Reading the interface of a minibinder against an amidohydrolase

The target is an amidohydrolase from Paraburkholderia atlantica: MKCSRRWRPTGSKARASIWRRSVSRTSAARGVLTLLARRIGPLGWHVEIYAASQVIAALANEIGALDVPVVLDHFAMIQTSKGMAQRDLPPIVDLLRSGHAYIKLSAPYRISQGAPNYDYVRPLVRHLAEANPARIVCASDEPGENGPP

The starting binder has 67 residues: QKLKKKTDFMIIFLRGDKEPLKKLLQELRKELKEKEKKAKKEGDANIQIHMFRPDGHLFIIFEFKDQ

Co-folded model of the target and the binder:
Amino acid sequence: MKCSRRWRPTGSKARASIWRRSVSRTSAARGVLTLLARRIGPLGWHVEIYAASQVIAALANEIGALDVPVVLDHFAMIQTSKGMAQRDLPPIVDLLRSGHAYIKLSAPYRISQGAPNYDYVRPLVRHLAEANPARIVCASDEPGENGPP
Amino acid sequence: QKLKKKTDFMIIFLRGDKEPLKKLLQELRKELKEKEKKAKKEGDANIQIHMFRPDGHLFIIFEFKDQ
Repeated sequence: MKCSRRWRPTGSKARASIWRRSVSRTSAARGVLTLLARRIGPLGWHVEIYAASQVIAALANEIGALDVPVVLDHFAMIQTSKGMAQRDLPPIVDLLRSGHAYIKLSAPYRISQGAPNYDYVRPLVRHLAEANPARIVCASDEPGENGPP
Repeated sequence: QKLKKKTDFMIIFLRGDKEPLKKLLQELRKELKEKEKKAKKEGDANIQIHMFRPDGHLFIIFEFKDQ
């Protein structure tokens, strides 16, 4: 299957207008992330992000370029109903594999049906842990409660 | 809830000691307002900044306009 390195998709069903809209909407977020990282780096603090998986995927390069630890809440909001081939997953896995980000395994009800066992979450957890087990954090739902180990 | 029904958003949390967080917010207020003005001028995202809370959190919420 051909890679979608070009601006326009090459045979995928992804539409260019959707991709362009997503990129445009995140430009202000890039500036704020960079500003915050510059100010908090000397303090030894980290950034914790709660956002839809498509927002995280669109900002993956900017998140990976930050000089501070980044924690992605709630499985990076990767929805299990979209399957393991969803287009948001590769850039998020790359953040984890490269060690740029931690993923907090909390609040499975935000990403999956199937309470109380959440069986569809297990393949996702396995996939994330296989990418980088040192960047997986099991924590409560509360923001900022648990930082990088 | 105040969040928009149809737009994506991102919430950034910072946690730290109360006084350094307060000082950080004071130092960042002008710069964040400038970035918000620039984003609105360029038609990108609305940036909303929630104020420092006594429990040591700073919340920054981005709403992404639907065009």

At the site, the binder's first strand pairs with the target strand spanning H46 to Y50. Its side chains meet a largely nonpolar surface that includes target V32, L33, L36, W45 and V55, while its helix runs past target L35 and R39. All structures and changes in binding described here are computational predictions, not measurements. Each variant is compared with the parent, the best design up to that point, and every substitution is in the binder.

Q: What does I12K + P20M + A45V do to the starting design?

A: Predicted affinity decreases sharply, and the variant cannot be placed reliably on the target. In the parent, strand residue I12 rests against target L33 and L36, loop residue P20 meets target W45, and A45 grazes target R25 and A28. Burying a charged lysine among leucines is a plausible cause, though it is not tested alone.

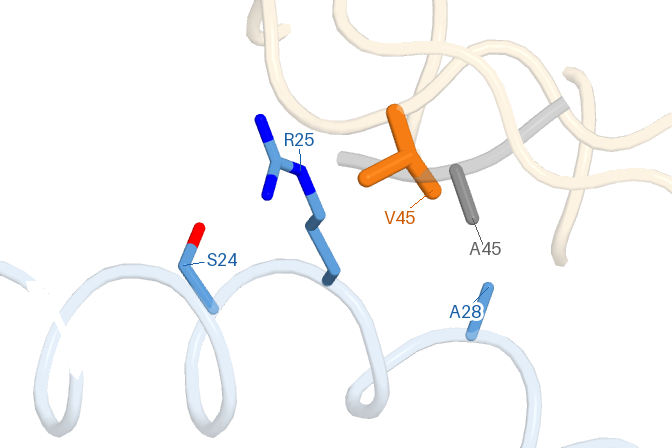
A45V near target S24, R25 and A28, overlaid on the parent's pose, with the old side chain gray, the new one orange and target residues blue. Here and below, any dashes link polar atoms that lie close in one sampled model; only those that persist from model to model count as bonds in the text.

Q: How does K35L, in the helix, fare?

A: Predicted affinity increases greatly, and this variant becomes the parent. The lysine lay against target G31, V32 and L35. Leucine keeps the latter two contacts and probably suits this nonpolar patch better because it brings no charge. The pose also shifts: binder L14 reaches target L36 and W45, and binder R15 forms a backbone hydrogen bond with target H46.

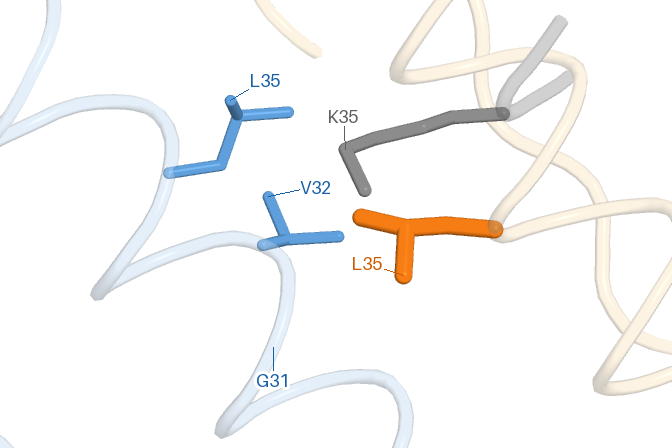
K35L beside target G31, V32 and L35.

Q: What follows from P54K + F59W, in the second and third strands?

A: The pair is predicted to be harmful. Neither original residue touches the target consistently, nor does the new lysine. Tryptophan reaches target P143, but the pose moves and binder R15 loses its salt bridge to target E48, which may outweigh the added contact.

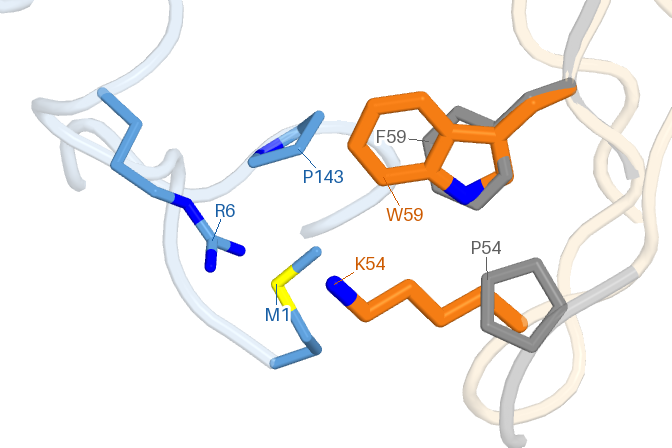
F59W and P54K with target M1, R6 and P143, the parent overlaid on the new pose.

Q: Does F64L, in the third strand, change anything?

A: It is predicted to be harmless, with affinity about level, and the parent stays. F64 has no lasting target contact in this parent, whereas leucine meets target I18 and R25 in a shifted pose. New contacts need not bring a gain.

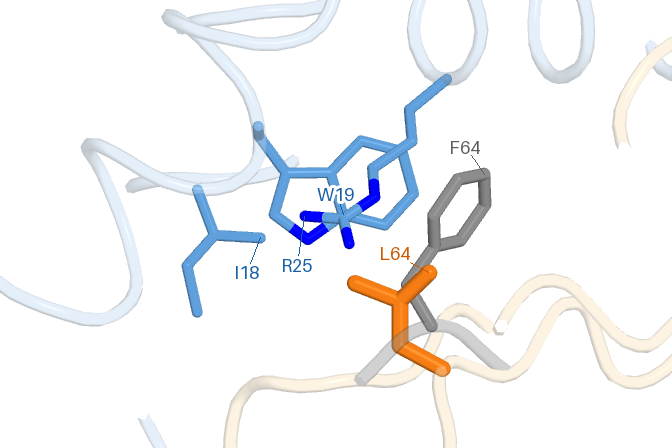
F64L near target I18, W19 and R25, the parent overlaid on the new pose.

Q: What about K18L, in the loop after the first strand?

A: Predicted affinity decreases steeply, with no dependable bound arrangement. K18 lay against target L43 and hydrogen-bonded through its backbone to target W45. Leucine could in principle do both, so the contacts do not explain the loss.

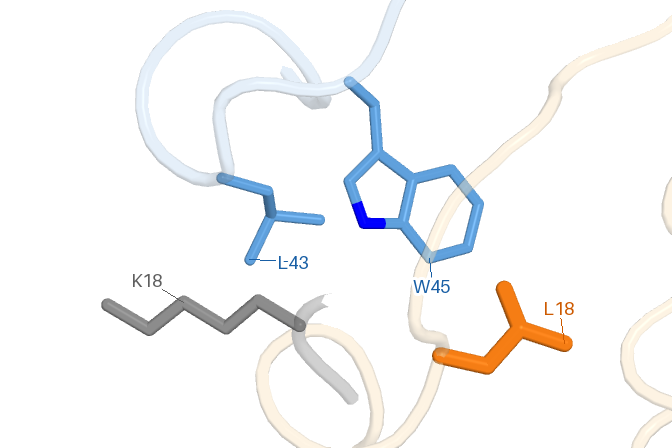
K18L near target L43 and W45, overlaid on the parent's pose.

Q: How does D44I + P54K + I60T compare?

A: The combination is predicted to be helpful and becomes the parent. In a loop, D44 only brushed target S24, while isoleucine settles against it. Strand residue I60 touched target L36, which the smaller threonine only skims, and position 54 stays clear of the target. Binder I12 also gains target V47. No single substitution can be credited.

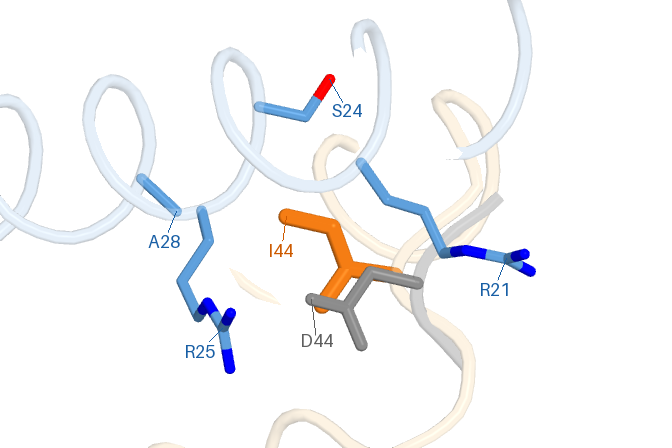
D44I with target R21, S24, R25 and A28.

Q: What happens with A39R, in the helix?

A: It is predicted to be very harmful. Alanine scarcely reached target A28, whereas arginine presses against it and hydrogen-bonds to target S27. However, binder I12 loses target V47, and binder L35 loses target L35. The long side chain may be nudging these nonpolar contacts apart.

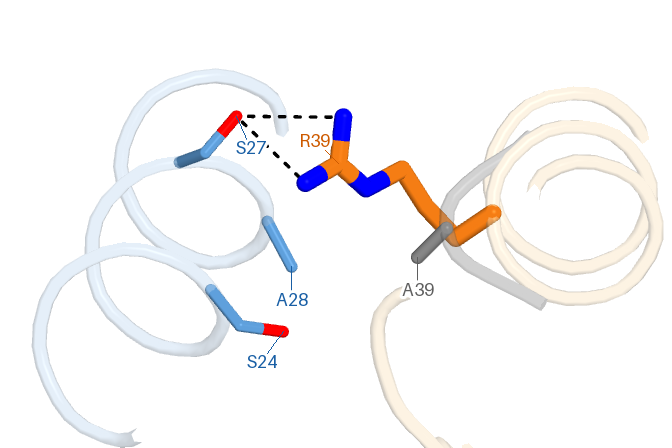
A39R beside target S24, S27 and A28.

Q: And I61V, in the third strand?

A: Predicted affinity increases, so the valine is carried forward. Neither side chain keeps up a contact with the target, and the interface offers no explanation. An effect on the binder's own packing is possible.

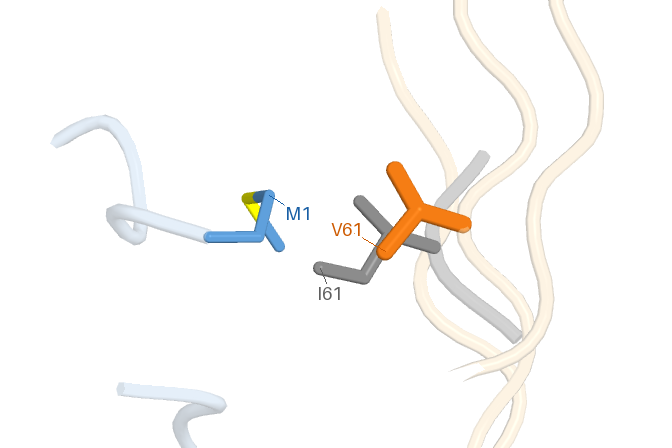
I61V shown with target M1.

Q: What is the effect of F13Y + L28F?

A: Predicted affinity decreases greatly, and the model finds no convincing way to seat the binder. F13 paired its backbone with target E48 and lay against that residue, while helix residue L28 touched target R39. Either the added hydroxyl or the bulkier ring could be responsible.

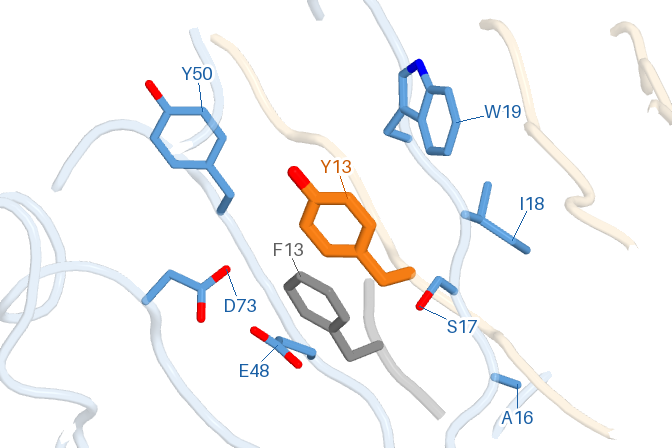
F13Y among target residues including W19, E48, Y50 and D73.

Q: How does F13Y + L32F + F62I turn out?

A: This set is predicted to be strongly harmful. Tyrosine keeps the interactions with target E48, and phenylalanine at helix position 32 still meets target V32, L35 and L36. In the third strand, F62I retains target A29 and V32 but gives up A28. Such modest contact changes do not account for so large a loss.

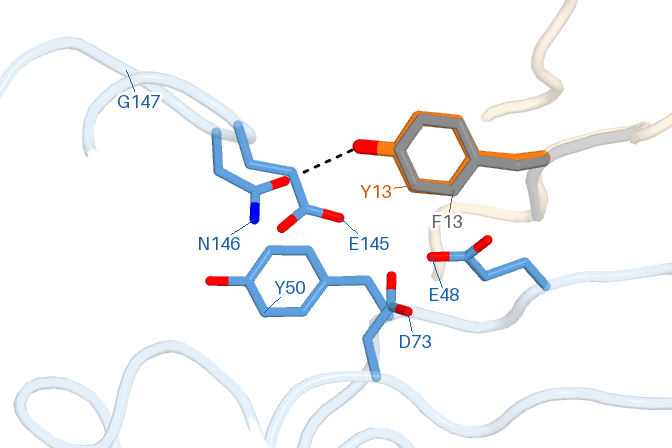
F13Y near target E48, Y50, D73 and the loop from E145 to G147.

Q: What comes of I47L + F52L, both in the second strand?

A: Together they are predicted to be helpful, giving a new parent. Position 47 only grazes target A28 before and after, and position 52 has no persistent target contact either way. The contacts reveal neither the reason for the gain nor which substitution supplies it.

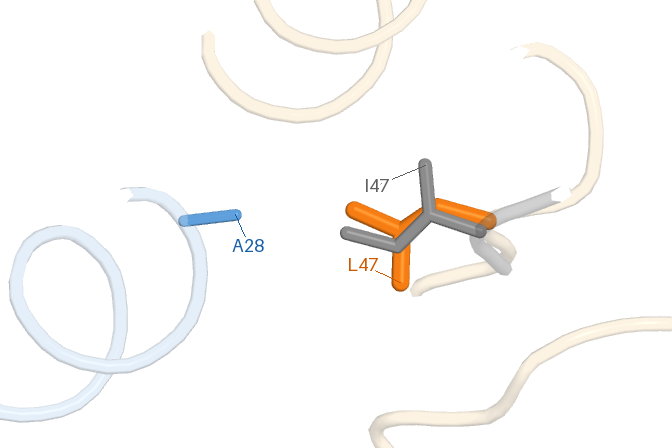
I47L next to target A28.

Q: Does I11Q, in the pairing strand, matter?

A: Predicted affinity decreases sharply. Glutamine, like isoleucine, touches target Y50 and preserves the backbone hydrogen bond to it. Elsewhere some contacts form, but binder I12 loses target V47 and binder T60 loses target L36. Isoleucine, branched close to the backbone, favors strands and may hold this segment better while giving the tyrosine ring a nonpolar partner.

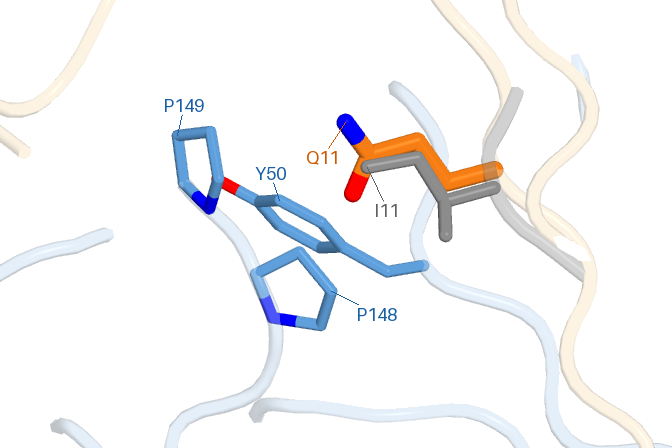
I11Q with target Y50, P148 and P149.

Q: What does M10V do in the same strand?

A: A large decrease in affinity is predicted. Methionine reaches target I49, A51, V55 and L59, while valine retains only A51. Both are nonpolar, so length is the likely issue: valine appears too short to fill this pocket.

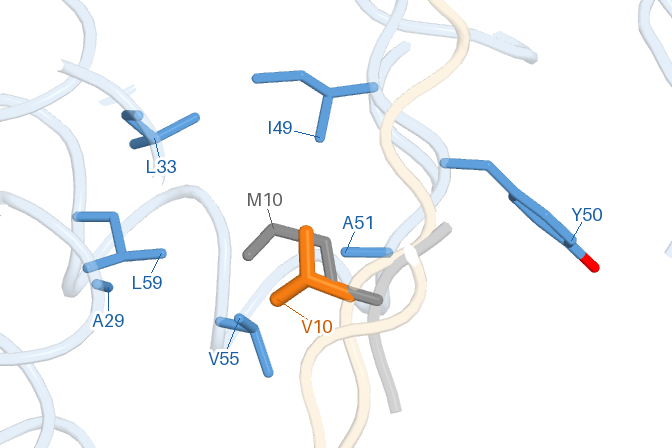
M10V among target residues including I49, A51, V55 and L59.

Q: What results from I11Q + F13Y + L32F?

A: The combination is predicted to be very harmful. Backbone pairing with target Y50 and E48 survives, and tyrosine adds target P143. The pose shifts, however, with position 32 losing target V32 and binder L14 losing target W45. I11Q causes a large predicted loss by itself, so the part played by its companions is uncertain.

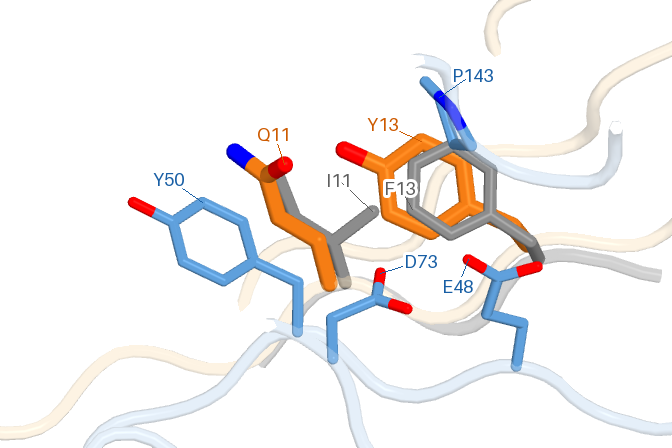
F13Y and I11Q with target E48, Y50, D73 and P143.

Q: How does R15S, in the pairing strand, fare?

A: Predicted affinity decreases. Serine maintains the backbone hydrogen bond and contact with target H46, but arginine's packing and salt bridge with target E48 disappear. A long, positive side chain seems to add something here beyond strand pairing.

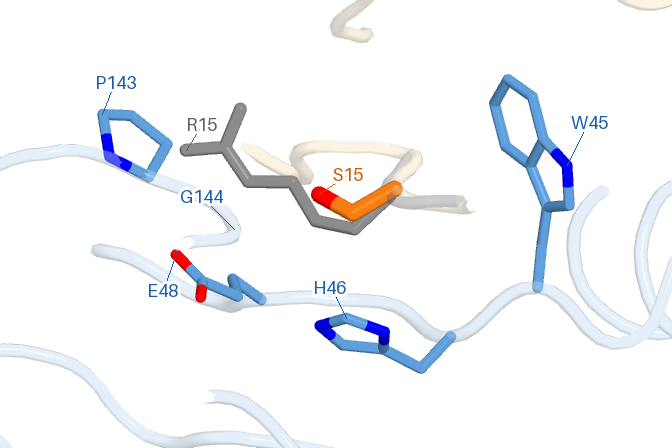
R15S near target W45, H46 and E48.

Q: What about L24M, in the helix?

A: Predicted affinity is essentially unchanged, and the parent is kept. Both residues lie against target R39, whose long aliphatic stem can plausibly accommodate either nonpolar side chain.

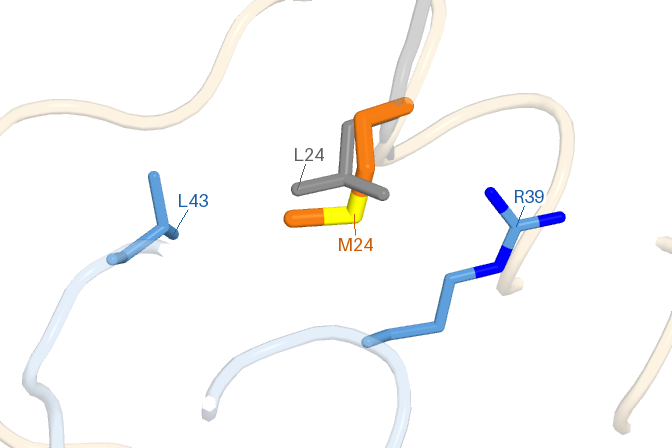
L24M beside target R39 and L43.

The best design overall carries K35L + D44I + I47L + F52L + P54K + I60T + I61V, and its predicted affinity is far above that of the start, with a confidently modelled interface: QKLKKKTDFMIIFLRGDKEPLKKLLQELRKELKELEKKAKKEGIANLQIHMLRKDGHLFTVFEFKDQ

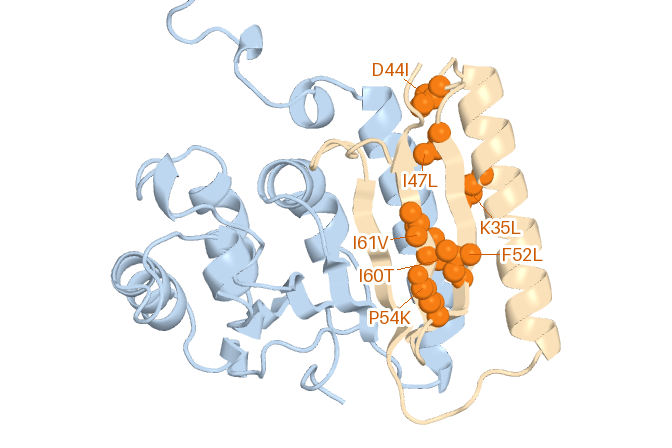
The final complex, with the target pale blue, the binder pale orange and side chains that differ from the start as orange spheres.

For this target, the predictions favor a binder strand that pairs with target H46, E48 and Y50 and carries well-matched side chains. They favor a long nonpolar residue such as methionine at binder position 10 for the pocket by target V55 and L59, isoleucine at 11 against target Y50, and arginine at 15 opposite target E48. Binder I12 and L14 cover the nonpolar surface around target L36.

On the binder's helix, leucine is favored over lysine at 35, facing target V32 and L35, and a small residue over arginine at 39. Position 24 accepts leucine or methionine. Binder E27 and E31 form modelled salt bridges with target R39, and binder F62 covers target A28, A29 and V32, though these roles are not tested separately.

The predictions argue against shortening binder M10 or R15, making I11 polar, or placing leucine at 18. I12K, F13Y, L28F and L32F also merit caution, although they appear only in combinations. Extra contacts at the rim are a poor guide, especially when they come at the expense of the central nonpolar packing.